Side-chain swaps in a nanobody against an Xre-family antitoxin

The target is the Xre-family antitoxin component of a toxin-antitoxin system from Roseibium, or possibly one domain of it.

Target sequence: MNFSDLEELWDTLTEARTRTRPEREQQILDKVEKFDSIHLLEDLLEQHFQTTSIKDISETDFDAATTLAWILIRRLRKSESGSVH

The site is mostly helical, with hydrophobic side chains lying among polar and charged ones. The binder is a 125-residue nanobody, numbered sequentially along its chain and not by an antibody scheme.

Starting design: QVQLVESGGGVVQPGRSLRLSCAASGSTSSILLMGWYRQAPGKQRELVASILTDIGYTNYADSVKGRFTISRDNSKNTMYLQMNSLKPEDTAVYYCYAGLLVKDSSGNYVTDQYWGQGTQVTVSS

At the start, the binder's CDR1 loop lies against target L44, Q47 and R75. CDR2 covers target H48, F49, A64, T67 and L68, while CDR3 runs from target L40, D43 and Q47 across to L72 through S79. Each round makes one swap in the running best and is compared with it. All structures and binding effects here come from computation, and none has been measured.

Round 1 makes L33I in CDR1, and the design ranks far higher. Leucine rests only against target Q47, whereas isoleucine keeps that contact and adds target L44 and H48. The two are equally large and hydrophobic, so the gain probably comes from shape, with a branch nearer the backbone fitting this patch more snugly. I33 is carried forward.

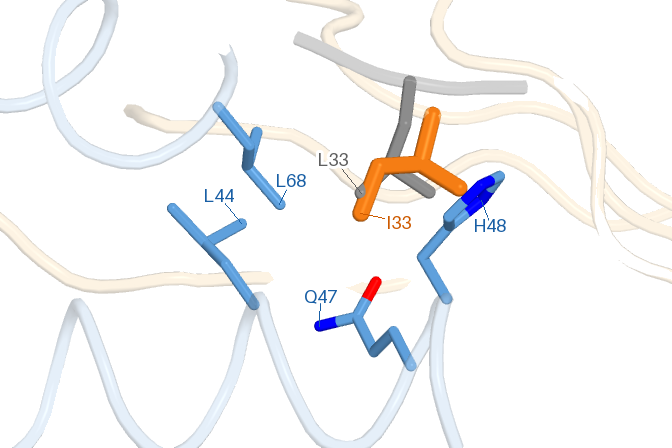
L33I beside target L44, Q47, H48 and L68, with the old side chain gray, the new one orange and target residues blue. Here and below, any dashes link polar atoms that lie close in one sampled model; the discussion ignores those that don't recur across predictions.

Round 2 tries D54E in CDR2, which ranks about the same. Both acids touch target M1 and form a salt bridge with target R75, and the longer glutamate also reaches target I71. The charge pairing is preserved and the extra reach seems to add little, so D54 stays.

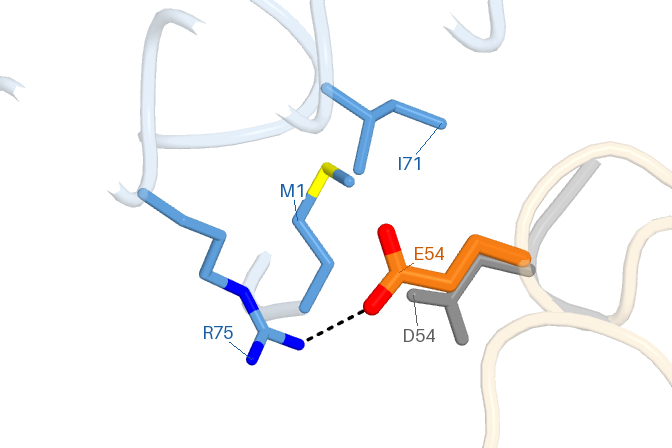
D54E with target M1, I71 and R75.

In round 3, S106L in CDR3 leaves the ranking essentially unchanged. Neither serine nor leucine makes a lasting contact with the target, so the added hydrophobic surface presumably has nothing to bury itself against. The swap is not kept.

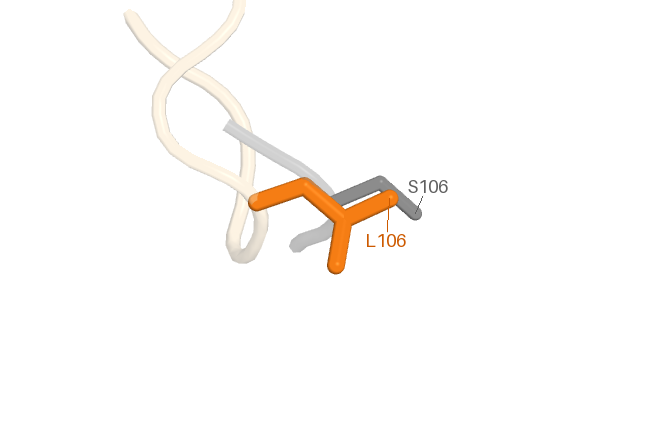
S106L, with no target residue near enough to draw.

Round 4 brings I55T in CDR2, and the result ranks far lower. Both side chains lie against target T67, so the contacts alone do not explain the drop. Threonine keeps the branched shape but is smaller and carries a hydroxyl, which suggests that this spot needs nonpolar bulk. I55 remains.

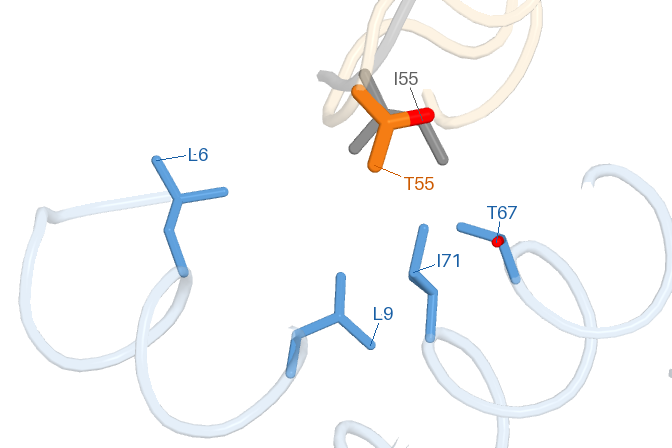
I55T among target L6, L9, T67 and I71.

With Y97T in CDR3, round 5 ranks lower. Tyrosine hydrogen-bonds to the backbone of target Q47, while the much shorter threonine has no stable partner on the target. The lost bond may contribute, but one swap cannot separate that from the effect of placing a branched side chain here. Y97 stays.

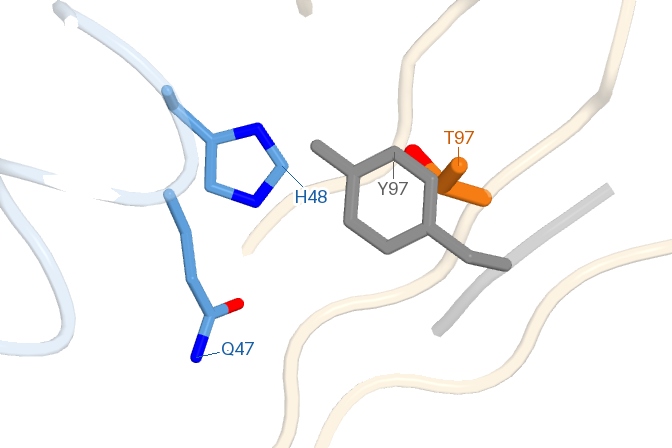
Y97T near target Q47 and H48.

Round 6 tests S29L in CDR1, and it ranks below the running best. Serine and leucine each only graze target R75, so the contacts offer no clear reason. Leaving a hydrophobic group exposed at the rim is one possible cost. S29 is retained.

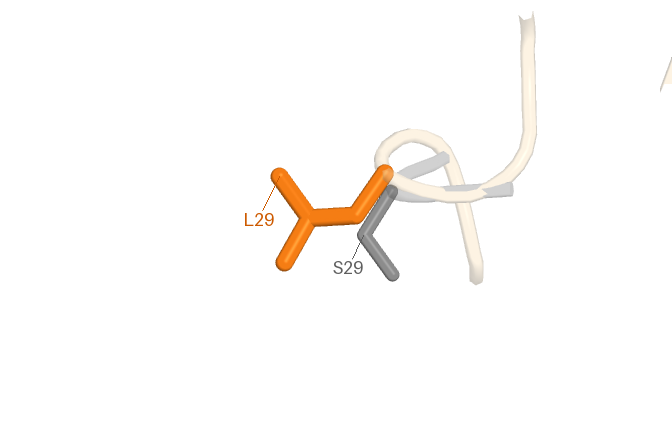
S29L, with no target residue within drawing range.

Round 7 makes L32Y in CDR1, which ranks far lower. Leucine nestles against target L44, a natural pairing of aliphatic side chains. With tyrosine, the complex cannot be placed reliably, so no new contacts can be read from it. A likely explanation is that the large, rigid ring does not fit, and L32 stays.

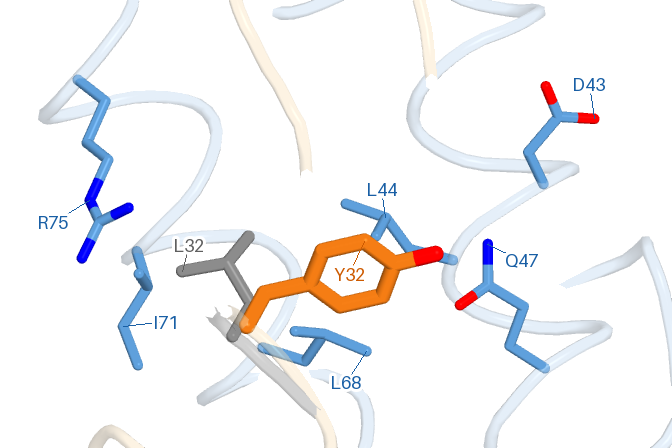
L32Y laid onto the earlier design's pose, with target L44, Q47, L68, I71 and R75.

The swap in round 8 is L101M in CDR3, and the design ranks much lower. Leucine sits against target L40, L72 and R75, whereas the methionine variant yields no trustworthy binding arrangement. Both residues are hydrophobic, so leucine's compact, branched shape may matter as much as its chemistry. L101 is kept.

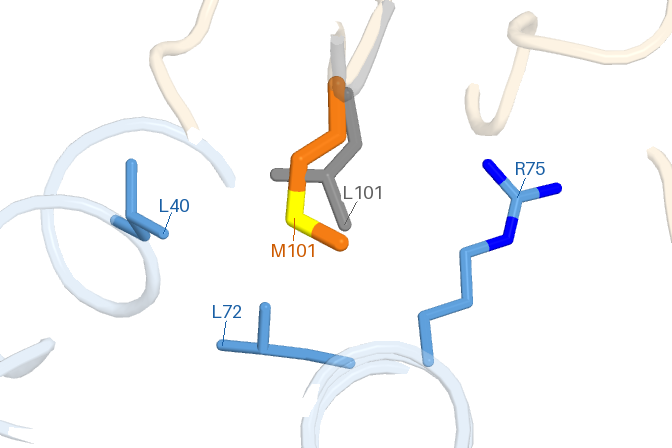
L101M with target L40, L72 and R75.

Round 9 introduces Q113Y in CDR3 and ranks far lower. Glutamine leans on target Q47. Tyrosine does too, and also presses against target D43 and hydrogen-bonds to it. Elsewhere, binder I33 picks up target L68, but binder T111 loses its packing on target D43. The ring may be crowding an area that T111 already serves. Q113 stays.

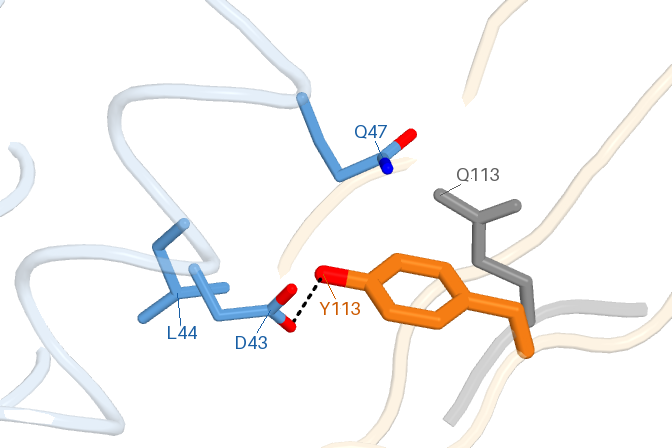
Q113Y with target D43, L44 and Q47.

Round 10 tries Q113H at the same position, and this ranks lower. Histidine keeps glutamine's contact with target Q47 and adds a hydrogen bond to target D43. Binder Y37 and Y97 gain contacts with target Q47, and binder L52 with target T67. However, binder I33 leaves target L44, framework L47 leaves target Q50, and binder S50 loses its bond to target H48. Both rings tried at 113 seem to buy a new bond by disturbing existing contacts, and the glutamine remains.

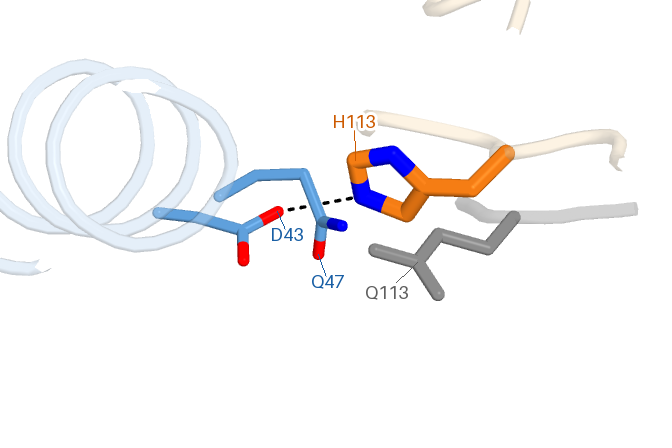
Q113H with target D43 and Q47.

In round 11, L52F in CDR2 ranks far below the running best. Leucine lies against target H48 and L68. Phenylalanine keeps L68 but trades H48 for target A64, T67 and I71. New contacts appear at binder I31, I55 and Y97, while binder I33, L47 and S50 suffer the same losses as in round 10. The ring appears to push the interface out of register, so L52 stays.

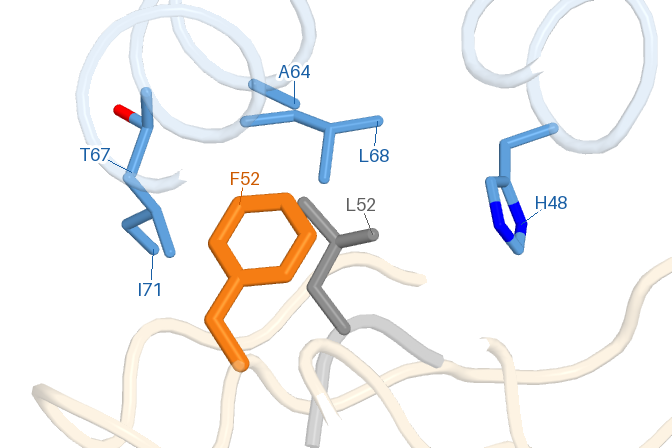
L52F among target H48, A64, T67, L68 and I71.

Round 12 makes Y57H in CDR2, and the design ranks higher. In the running best, tyrosine lies across target D63, A64 and T67. Histidine keeps A64, settles against target F49 and D61, and hydrogen-bonds to target D61 and H48, reaching H48 through its own backbone as well. A smaller ring with nitrogens that can donate or accept hydrogen bonds plausibly suits this polar corner. Binder L52, D54 and I55 gain packing on target F49, I71 and A64 respectively, though binder L101 loses target L40. H57 joins I33 in the running best.

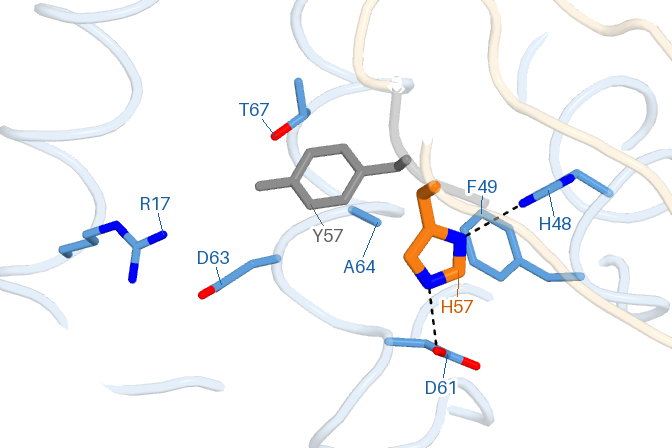
Y57H with target H48, F49, D61, D63, A64 and T67.

Round 13 returns to CDR3 with Y97S, which ranks about level. Tyrosine now touches and hydrogen-bonds to target Q47, and serine makes no persistent contact. That bond is evidently dispensable here, so its loss is an incomplete explanation for Y97T. Threonine's branch could be responsible, or the arrival of H57 may have changed what this position contributes. Y97 is left in place.

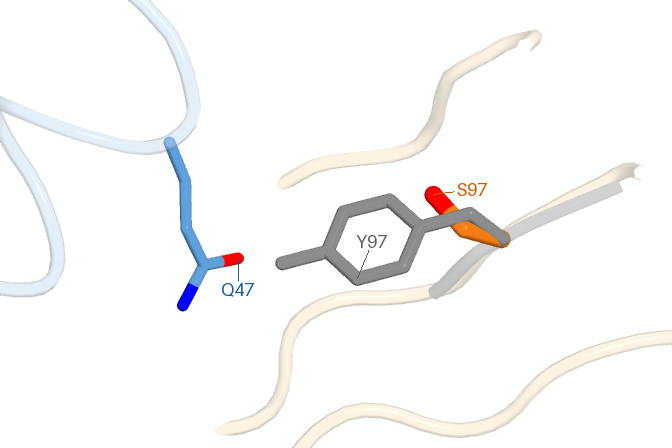
Y97S with target Q47.

L52M, the CDR2 swap of round 14, ranks neither higher nor lower. Methionine preserves leucine's contacts with target H48, F49 and L68 and adds target A64, while binder I33 loses target Q47. A flexible chain seems to adapt where phenylalanine's ring does not, although the two are tested in different backgrounds. L52 stays.

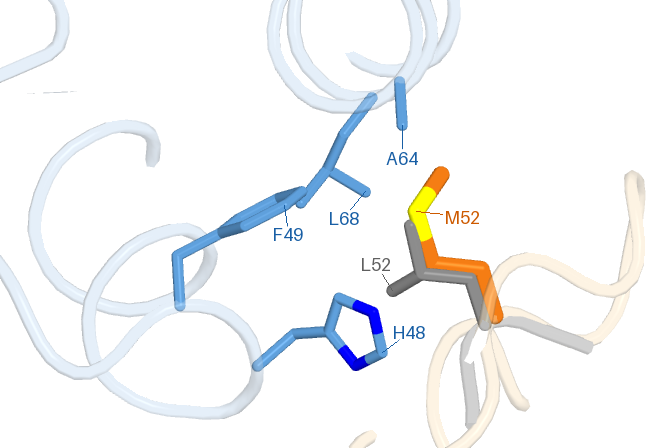
L52M with target H48, F49, A64 and L68.

Round 15 puts T58K into CDR2, with no real change in rank. Either residue only brushes target H48, and the new positive charge finds no partner on the target. The swap is dropped.

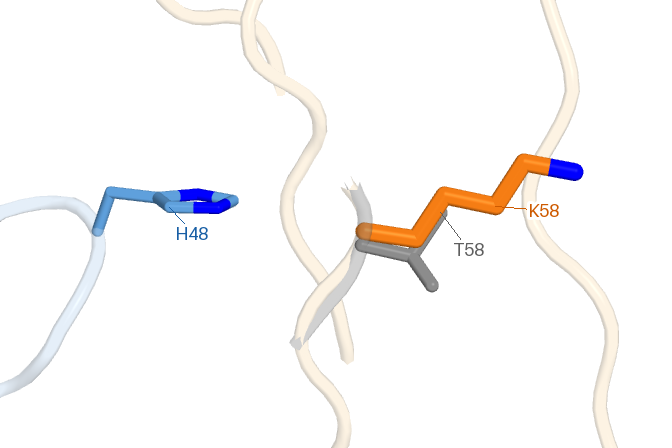
T58K near target H48.

For round 16 the swap is S50Q in CDR2, and it ranks far lower. Serine hydrogen-bonds to target H48. Glutamine bonds to that residue's backbone and touches target F49, but the whole binder shifts. Binder I31 and L32 gain contacts with target R75, and L32 also with target L68. Meanwhile binder I33 comes off target L44 and Q47, and framework L47 comes off target Q50. There is probably room here only for a short side chain, and S50 remains.

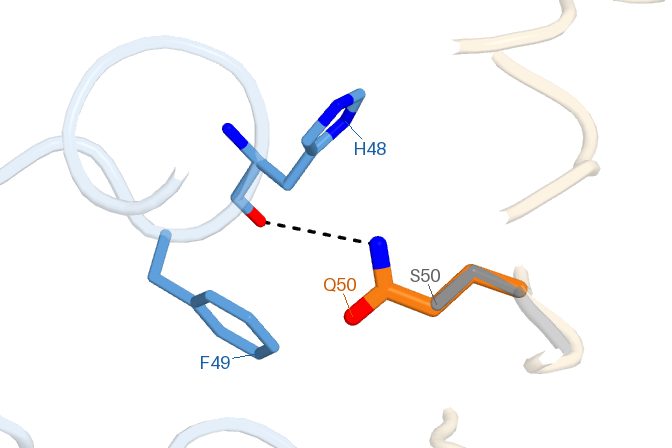
S50Q with target H48 and F49, the old binder laid onto the new pose.

Round 17 makes Y109G in CDR3, and the ranking holds about steady. Tyrosine covers target R75, L76 and S79, whereas glycine only skims target L40. Binder S29, L32 and D54 all gain contacts with target R75, the last a salt bridge that the running best no longer shows. These may offset the missing ring, or the ring may contribute little. Y109 stays.

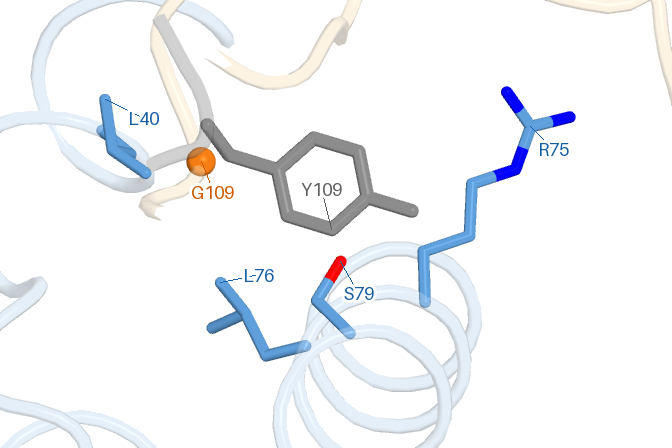
Y109G with target L40, R75, L76 and S79.

In round 18, D54N in CDR2 ranks on a par with the running best. Aspartate and its neutral counterpart both rest against target M1 and I71. Together with D54E, this suggests that neither the charge nor the exact length is critical here. D54 is retained.

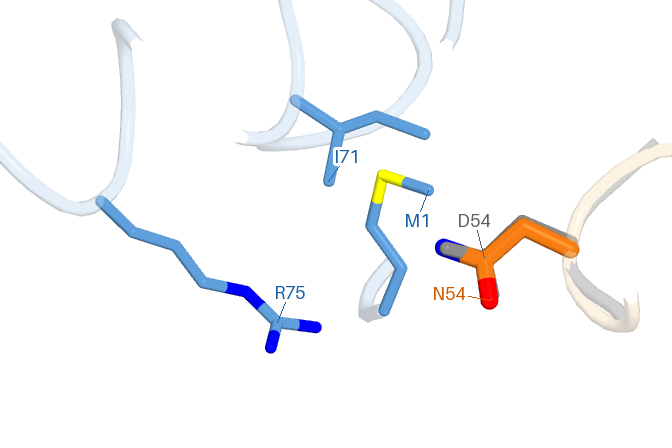
D54N with target M1, I71 and R75.

Round 19 tests I51N in CDR2, which ranks about the same. Both residues make only glancing contact with target H48. Binder S50 gains packing on target H48 as binder I33 loses it, binder I55 trades target A64 for I71, and binder D54 loses target I71. These small changes seem to cancel, and the swap is not adopted.

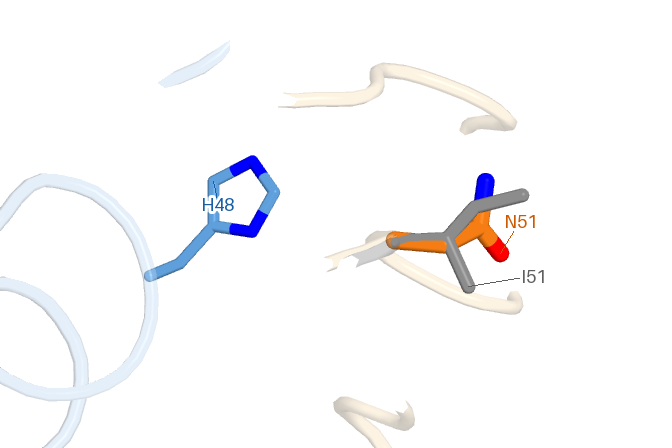
I51N near target H48.

The overall best is the round 12 design, carrying L33I and Y57H. It ranks far higher than the start and its interface is predicted with confidence, though whether it really binds is unknown.

Final design: QVQLVESGGGVVQPGRSLRLSCAASGSTSSILIMGWYRQAPGKQRELVASILTDIGHTNYADSVKGRFTISRDNSKNTMYLQMNSLKPEDTAVYYCYAGLLVKDSSGNYVTDQYWGQGTQVTVSS

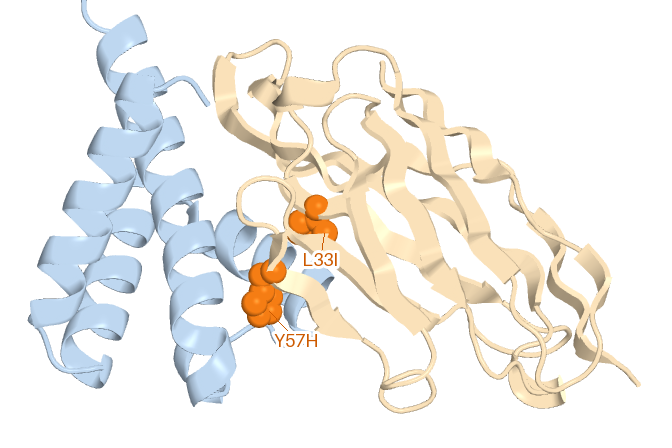
The whole final complex, with the target pale blue, the binder pale orange and the side chains that differ from the start as orange spheres.

Against this target, the predictions favor closely fitting aliphatic side chains. Binder position 33 does best with isoleucine against target L44, Q47 and H48. Leucine is preferred at binder 32 against target L44, and at binder 101 against target L72 and R75. Binder 55 favors isoleucine beside target A64 and T67, and binder 52 takes leucine or methionine against target H48, F49 and L68. The favored polar residues are a small serine at binder 50, bonded to target H48, and a histidine at binder 57, linking target H48 and D61. Binder 54, 58, 106, 109 and 51 tolerate the swaps tried, and 97 accepts serine, though threonine fares worse.

The predictions disfavor aromatic rings at binder 32, 52 and 113, a long side chain at 50, threonine at 55, methionine at 101 and leucine at 29. Above all, they warn against new contacts that come at the cost of the existing fit around target L44, Q47 and H48.